# A minibinder on a predicted acetyltransferase: reading the interface residue by residue

## The surface the binder covers

The surface in question is a mostly greasy, partly polar patch on a predicted acetyltransferase from Actinomycetes. Enzymes of this kind move an acetyl group from acetyl-CoA to another molecule. The binder is an 81-residue helical minibinder, and both chains are numbered sequentially.

Target sequence: MAPVLVEPDIRFHASFLELVEEWGEGLMHGFSLEPEDDVSTPDGFATWVRTLLAEETVPRKPSFVTSTTRWIVEDDAVLGSVQLRHELNEFLAAVGGHVGYGVRPSARRRGLARFAMAGILDIARERGLGRVMVSCDVDNIGSRRTIEGAGGVFQDVVPGLAGRPYRRYWIDLD

Starting binder sequence: MKFDVKNQKKYIKEVKEYMDKNGIDVELTDETIEALEEYLKNMDKAGFDIKKNLKNIVAFLQAFSELGSVESIYRSFFGSN

Co-folded model of the target and the binder:
């Protein structure tokens, strides 16, 4: 079956745990999984999924913005996640941007990041955004290709996570 | 380039002055100061001007104070593959 973007759903708990194990020590992008989220149990996973869904209209923390989350699913397996922040607060405007995403290691280099980007940009258009900002670490060639392939126009390099250089891009939606 | 204690104190003072001028109240715990030191070290290595980027430095500190770790900031605000 072809990959699809779906809302976070508790039915994927077993697949999600396999994804976490596969990612190992790496940082999982696009999921908004925090240390306090106990996804190892069905109740903890369900609570976290509800939190992701509620973020459409209720920020998870006072400083956060609302956001839309979609999971990349193929054959009932979760392969990745993509998020659209509906507006830019101070940190997001500085470097974080509107869009975050990640693809599990075994599913990379199949165009899934580009697929997820295209889908989340459609949602941004539906919400009336005229353009979105997306950034990547200067060393992250995969993300750079994904952003540029989606029509990203380079703006500048700024200090981002941990003071590392990040490239900022704008994607026009009109 | 390595931060020495003398330069570190100067940059931290500039960050504090910027926060004071802008009404930003971030508690500088030992953990926050350690994260700031790493941030400034990496900015310097990359050739960024500290004074020109005080806004980004303080935005990072605000996010760090709310999330408690660089890893949490990464998971919450950045996408990369």
């Amino acid at each position: 079956m072809a990959p699809v973007l779906v809302e976070p759903d508790i039915r994927f708990h077993a697949s999600f745990l396999e994804l976490v194990e596969e990612w190992g020590e790496g940082l999982m992008h696009g999921f908004s999984l925090e240390p306090e989220d106990d996804v190892s149990t069905p109740d903890g996973f369900a609570t976290w999924v509800r939190t992701l869904l509620a973020e459409e209209t209720v920020p998870r923390k006072p400083s956060f913005v609302t956001s839309t989350t979609r999971w990349i699913v193929e054959d009932d397996a979760v392969l990745g996640s993509v998020q659209l922040r509906h507006e830019l607060n101070e940190f997001l405007a500085a470097v974080g941007g509107h869009v975050g995403y990640g693809v599990r290691p075994s599913a990379r280099r199949r165009g899934l990041a580009r697929f997820a980007m295209a889908g989340i940009l459609d949602i941004a258009r539906e919400r009336g955004l005229g353009r979105v900002m997306v950034s990547c670490d200067v060393d992250n060639i995969g993300s750079r290709r994904t952003i540029e392939g989606a029509g990203g126009v380079f703006q500048d390099v700024v200090p981002g996570l941990a003071g590392r250089p990040y490239r900022r891009y704008w994607i026009d939606l009109d | 380039m390595k931060f020495d204690v003398k330069n570190q104190k100067k940059y931290i003072k500039e960050v504090k002055e910027y926060m004071d001028k802008n009404g930003i109240d971030v508690e500088l715990t030992d953990e926050t100061i350690e994260a700031l030191e790493e941030y400034l070290k990496n900015m310097d290595k990359a050739g960024f001007d500290i004074k020109k980027n005080l806004k980004n430095i303080v935005a990072f500190l605000q996010a760090f104070s709310e999330l408690g770790s660089v890893e949490s900031i990464y998971r919450s605000f950045f996408g990369s593959n």

The target contributes a loop from Leu27 to Glu34, an aromatic and aliphatic cluster around Phe64, Phe91 and Leu92, strand residues near Tyr101, and a ridge running from Val157 to Tyr166. The starting binder met the ridge with helix 2 and the start of helix 3, the Phe91 cluster with helices 3 and 4, and the Tyr101 region with its C-terminal tail. Every structure and every verdict on binding below was computed; nothing was measured in a laboratory.

## Helix 2 and the C-terminal tail

The first candidate combined M43Q, R75T, F77N and N81H. Compared with the template, the predicted advantage in binding went to the template, by a large margin. In the template, the binder's Met43 lay against the target's Pro159 and Gly163, and Arg75 hydrogen-bonded to the backbone of Leu33. Phe77 sat among the target's Phe64, Phe91 and Leu92, while Asn81 touched Tyr101. The mutant complex was not predicted reliably enough to read new contacts. Putting a polar Asn77 among greasy target residues may have hurt, but the four mutations cannot be separated. The template stayed.

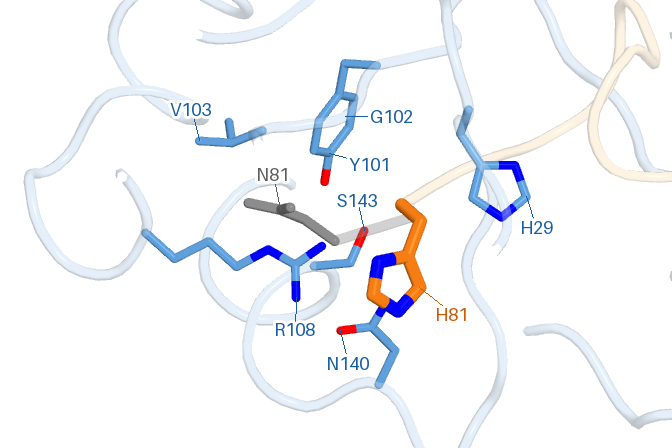
Close-up of N81H, with the old side chain in gray, the new one in orange and target residues including His29, Tyr101, Asn140 and Ser143 in blue. In every panel, a dashed line is a polar contact in that particular model; the text follows the consensus of the predictions, so the two can differ.

The next candidate carried A46Y on helix 2 and S80G in the tail. Honestly, this double mutant looked like a predicted improvement, and it became the template. Ala46 had touched only the target's Pro165; Tyr46 kept that contact, reached Arg164 and hydrogen-bonded to it. Gly80 lost the serine's hydrogen bonds to His29 but kept its backbone pairing with Tyr101. Elsewhere, the binder's Asn56 gained a bond to the backbone of Ala94, and Arg75 lost its bond to Leu33. The larger, polar-tipped Tyr46 plausibly helped, though S80G was never tested apart from it.

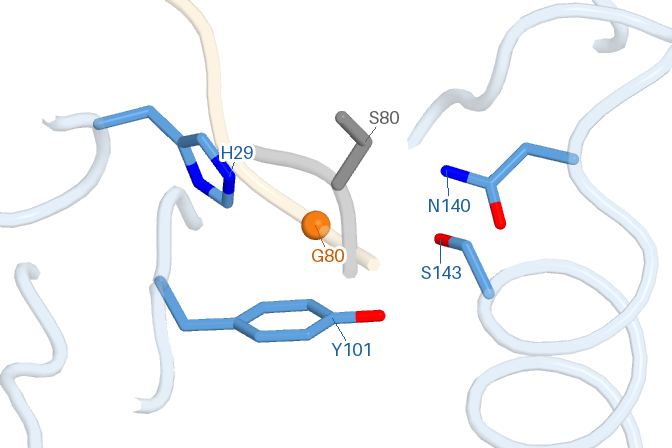
Close-up of S80G, with the target's His29, Tyr101, Asn140 and Ser143.

Y39V, N42D, N53D and E66P came next. Together they greatly weakened predicted binding to the target, so the template was kept. Tyr39 had hydrogen-bonded to the backbone of the target's Pro159 and Gly160 and rested on the ridge through Gly163. Asn42 bonded to the backbone of Ala162, Asn53 touched Pro159, and Glu66 bonded to Ser63. No trustworthy arrangement emerged for the mutant, so its contacts cannot be compared. Proline is a poor fit within a helix, which makes E66P one plausible culprit among four.

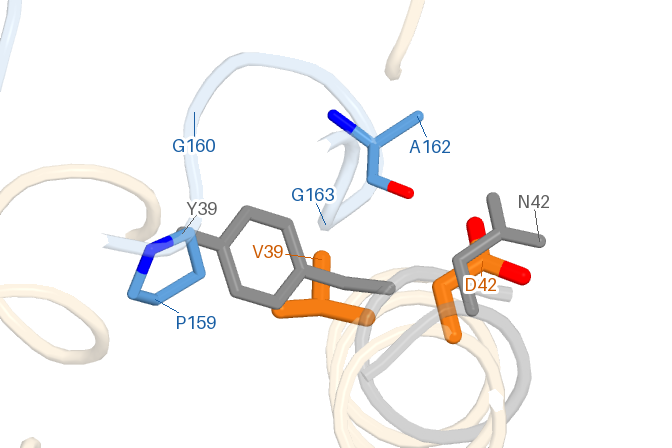
Close-up of Y39V and N42D, with the target's Pro159, Gly160, Ala162 and Gly163.

## The Phe64 and Phe91 cluster

The next candidate paired L67S on helix 3 with S76N on helix 4. With these in place, the template was predicted to remain the better binder of the target, and it was retained. Leu67 had lain against the target's Lys61 and Phe64, whereas Ser67 made only slight contact with them. Asn76 kept the serine's hydrogen bond to Glu34 and added contact with Phe64. Since position 76 lost nothing visible, the smaller, polar side chain at 67 is the likelier weakness, but this is an inference from a pair.

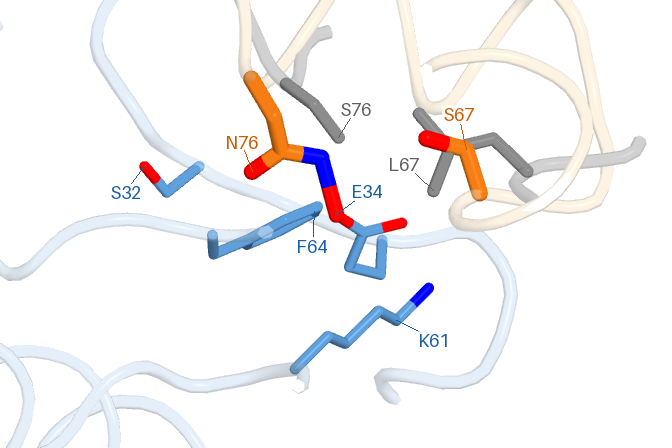
Close-up of S76N and L67S, with the target's Ser32, Glu34, Lys61 and Phe64.

F48L, F60K, Y74Q and R75A were then tried together. Looking at this set, the predicted binding verdict was unfavorable, and the template did not change. Phe48 had covered the target's Val157, Val158, Pro159 and Pro165; Leu48 held only the two prolines. Lys60 actually gained contacts, with Phe91 and Gly160, and a hydrogen bond to the backbone of Pro159. Gln74 kept Leu161 but lost Leu27 and His29, and Ala75 grazed only Leu33. Leucine's smaller, non-aromatic side chain may explain part of the loss, though three other mutations came with it.

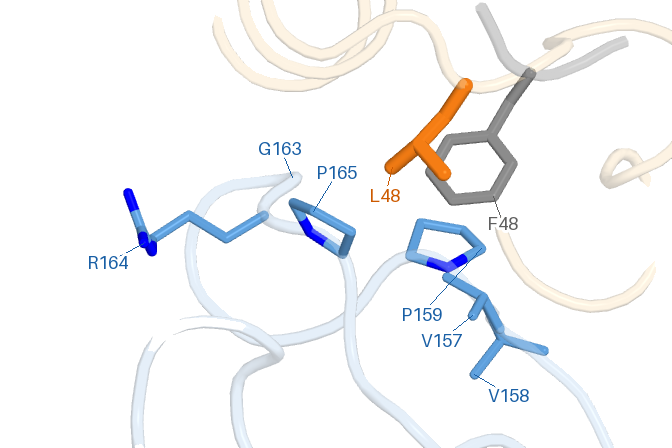
Close-up of F48L, with the target's Val157, Val158, Pro159, Gly163, Arg164 and Pro165.

The following candidate joined A59F, F60L and F78Y. With these changes, binding to the target would probably be badly compromised, according to the prediction, and the template stood. Phe59 touched the target's Glu90 as well as Phe91, which Ala59 already met. Leu60 had no steady contact. Tyr78 gained a backbone hydrogen bond to His29 but gave up Phe91, Gly96 and Tyr166. Away from the mutations, Tyr39 lost its bonds to the backbone of Pro159 and Gly160. The much bulkier residue at 59 may have disturbed the fit, but the contacts do not isolate a cause.

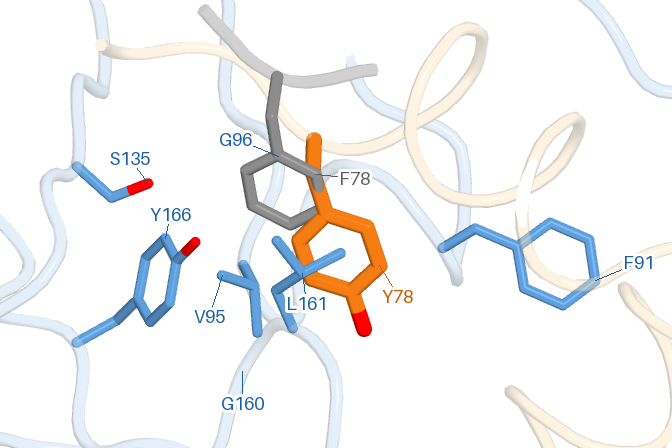
Close-up of F78Y, with the target's Phe91, Val95, Gly96, Ser135, Gly160, Leu161 and Tyr166.

## From the ridge to Glu34, Glu55 and Glu90

N53Y, S76R and G79P formed the next candidate. Set against the template, the predicted binding advantage went to the variant, which became the new template. Tyr53 touched the target's Val158 in addition to Pro159. Arg76 replaced a single hydrogen bond to Glu34 with salt bridges to Glu34 and Glu55, and also met Phe64, despite having the like-charged Arg60 nearby. Pro79 lay against Tyr101 and Ser143, where Gly79 had made only light contact, and its backbone hydrogen-bonded to Asn140. A positive charge facing two acids is a plausible source of the gain, but the three mutations arrived together.

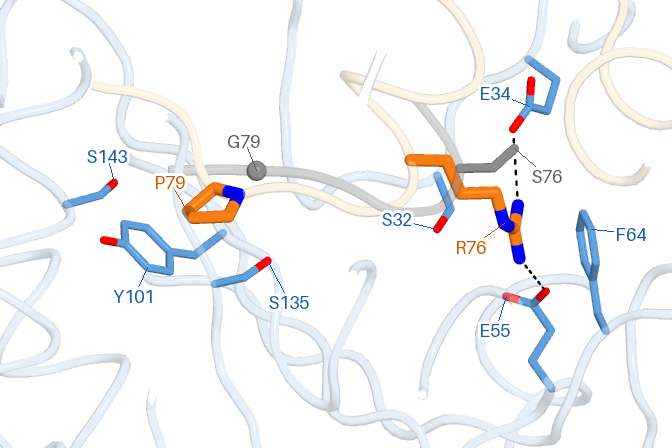
Close-up of S76R and G79P, with the target's Ser32, Glu34, Glu55, Phe64, Tyr101, Ser135 and Ser143.

A59E and P79K were tried on that template. Honestly, the double mutant looked like a step backward in the predictions, and it was not carried forward. Glu59 still touched the target's Phe91 but now sat close to Glu90. Lys79 lost Ser143 and Asn140, yet it hydrogen-bonded to the backbone of Val99 and Ser135. Acid beside acid at position 59 is the simplest explanation, although P79K may also have contributed.

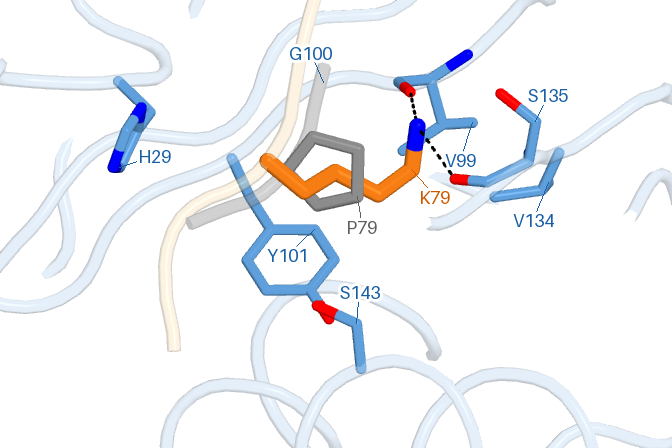
Close-up of P79K, with the target's His29, Val99, Gly100, Tyr101, Val134, Ser135 and Ser143.

The next candidate held N56H, Q62K, Y74S and R75K. This combination strengthened predicted binding to the target and became the template. His56 traded a hydrogen bond to the backbone of Pro159 for one to the backbone of Ala94, and also touched Ala94 and Val158. Lys62 formed a salt bridge with the target's Glu90, where Gln62 had no steady contact. Ser74 gave up Leu27 but added a side-chain hydrogen bond to His29. Lys75 lost a salt bridge to Glu34 while keeping its bond to the backbone of Leu33. The new charge pair at 62 is an attractive explanation, but not an isolated one.

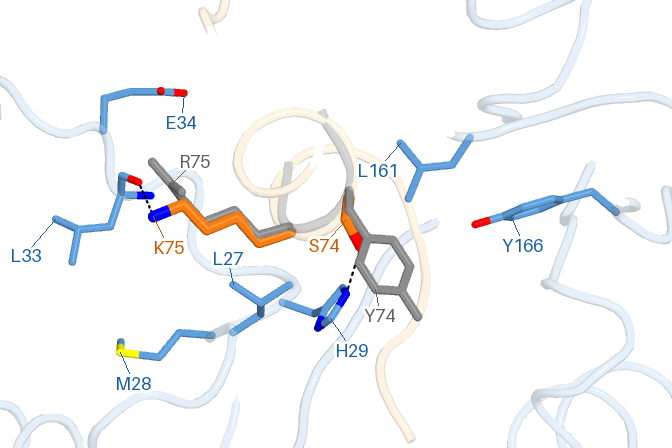
Close-up of R75K and Y74S, with the target's Leu27, Met28, His29, Leu33, Glu34, Leu161 and Tyr166.

## Helix 4 against the Leu27 to Glu34 loop

N42L, L67Y and K75L came next. If they went ahead, the template was predicted to be the better binder by a wide margin, so it remained. Leu42 still touched the target's Ala162 and Gly163 but lost the hydrogen bond to the backbone of Ala162. Tyr67 kept Phe64. Leu75 met Leu27 and Met28 but lost its bonds to Gly30 and Leu33. Leucine side chains cannot replace those hydrogen bonds, which may account for some of the drop; its size is not fully explained.

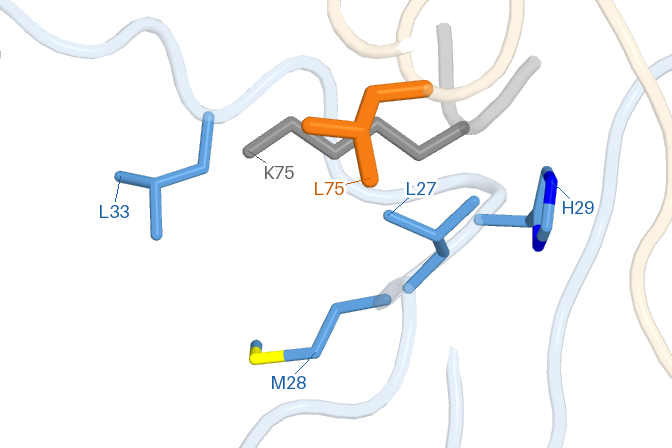
Close-up of K75L, with the target's Leu27, Met28, His29 and Leu33.

Y39M and K75Y followed. Looking at this pair, the predicted verdict on binding was unfavorable, and the template was unchanged. Met39 kept the target's Ala162 and Gly163 but lost Pro159 and the hydrogen bonds to the ridge backbone. Tyr75 lay against Leu27, Met28 and Leu33 and kept its backbone pairing with Gly30, but lost the side-chain bond to the backbone of Leu33. That lost bond may matter more than the added greasy contact, though Y39M clouds the reading.

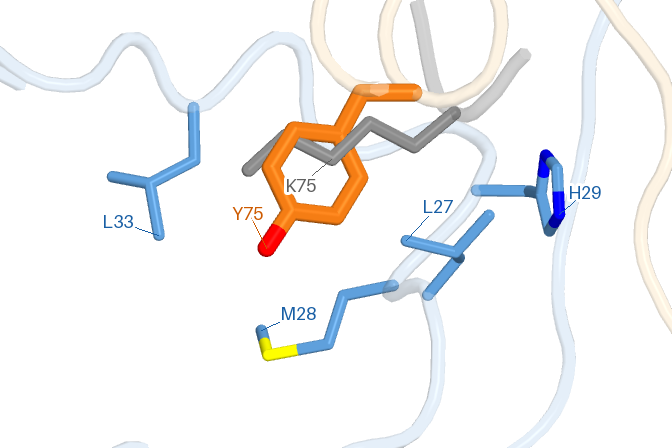
Close-up of K75Y, with the target's Leu27, Met28, His29 and Leu33.

## The helix 4 core and the helix 2 ridge

K13E, E31K and F77Y were combined next. With these mutations, predicted binding would probably be untouched, and the template was kept. Positions 13 and 31 had no steady contact with the target before or after. Tyr77 held the same neighbors as Phe77, the target's Phe91 and Leu92, along with the backbone hydrogen bond to Arg85. Keeping an aromatic ring there probably preserved the fit.

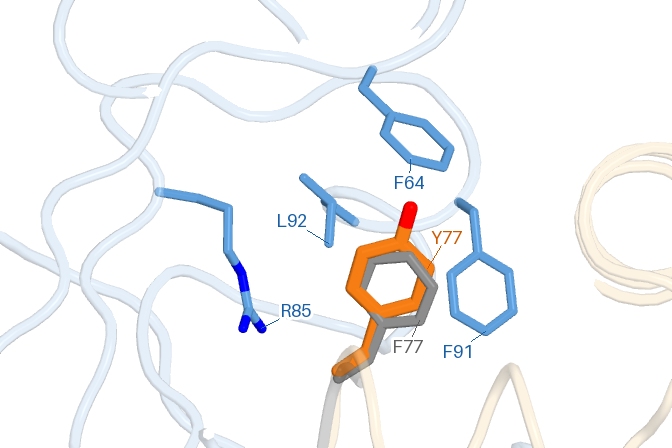
Close-up of F77Y, with the target's Phe64, Arg85, Phe91 and Leu92.

Another candidate brought N42R, F48M and R76M. Against the template, the predicted binding advantage lay with the template, which stayed. Arg42 kept the bond to the backbone of the target's Ala162 and also touched Arg164. Met48 held Pro159 and Pro165 but lost Val157 and Val158. Met76 still touched Ser32, Glu34 and Phe64, but its salt bridges were gone. An uncharged side chain cannot pair with Glu34 and Glu55, a likely part of the loss.

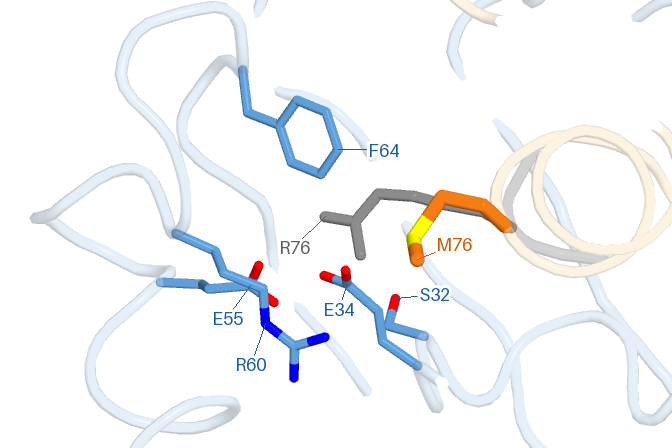
Close-up of R76M, with the target's Ser32, Glu34, Glu55, Arg60 and Phe64.

Y39F, S74E, G80S and N81A were tested together. Honestly, the mutant looked like a wash in the predictions, so the template was not replaced. Phe39 lost the hydrogen bonds to the target's Pro159 and Gly160 but kept its contacts with Pro159, Ala162 and Gly163. Glu74 lost its hydrogen bonds to His29 while touching Leu27, His29 and Leu161. Ser80 retained its backbone bonds, and Ala81 made only light contact. Phe39's retained aromatic contact may have softened the loss of its hydroxyl.

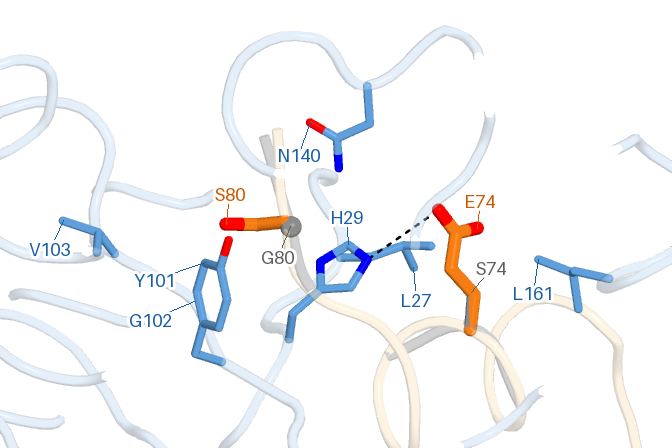
Close-up of G80S and S74E, with the target's Leu27, His29, Tyr101, Gly102, Val103, Asn140 and Leu161.

Y46M and R76S made up the next candidate. They weakened predicted binding to the target, and the template held. Met46 kept Pro165 but lost Arg164 and its hydrogen bond. Ser76 lost both salt bridges, the hydrogen bond to Ser32 and contact with Phe64, leaving a backbone bond to Arg85. Removing the positive charge at 76 is again a plausible cause, shared with the loss of Tyr46.

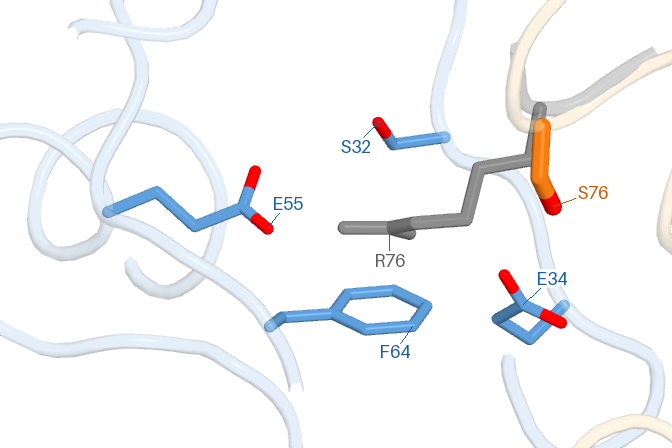
Close-up of R76S, with the target's Ser32, Glu34, Glu55 and Phe64.

The overall best was therefore the candidate that introduced N56H, Q62K, Y74S and R75K on top of the earlier accepted mutations. It was predicted to bind far better than the starting design.

Final binder sequence: MKFDVKNQKKYIKEVKEYMDKNGIDVELTDETIEALEEYLKNMDKYGFDIKKYLKHIVAFLKAFSELGSVESISKRFFPGN

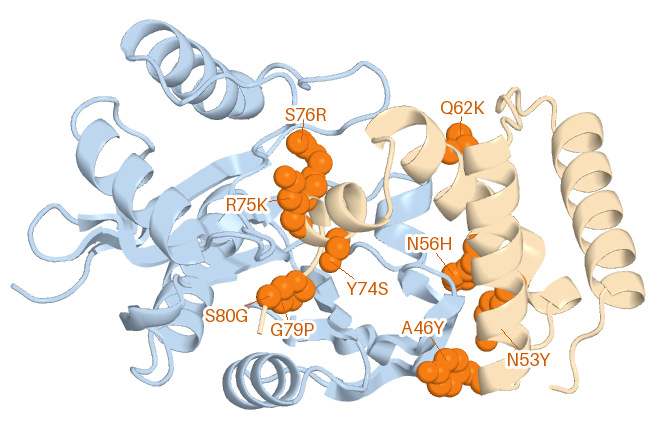
The whole final complex, with the target in pale blue, the binder in pale orange and the side chains that differ from the start as orange spheres.

## What this target wants from a binder

The predictions favor a broad aromatic and aliphatic face with charges placed only where the target offers a partner. Along the Val157 to Pro165 ridge, they favor aromatic residues at 39, 46, 48 and 53. Phe39 was tolerated in a tied combination, while sets with Val39 or Met39 fared worse, as did those with Leu48 or Met48. Asn42 suits the backbone of Ala162, though Arg42 kept that bond too.

Around Phe64 and Phe91, the predictions favor a small Ala59, a greasy Leu67 and an aromatic residue at 77. Both larger replacements at 59 appeared in losing sets, and glutamate also sat near Glu90. Near the acids, Lys62 and Arg76 offer matching charge; both sets that removed Arg76 were predicted to bind less well. At 75, lysine can bond to the backbone of Leu33, and swapping it for leucine or tyrosine gave that up. In the tail, Pro79 with Gly80 did well, although Ser80 was tolerated in a tie.

What to avoid, on this evidence, is polar residues buried in the greasy cluster, acids beside Glu90, and greasy side chains that replace a hydrogen bond or salt bridge. Most of these mutations were tested in company, so each lesson is a lead to test singly, not a settled rule.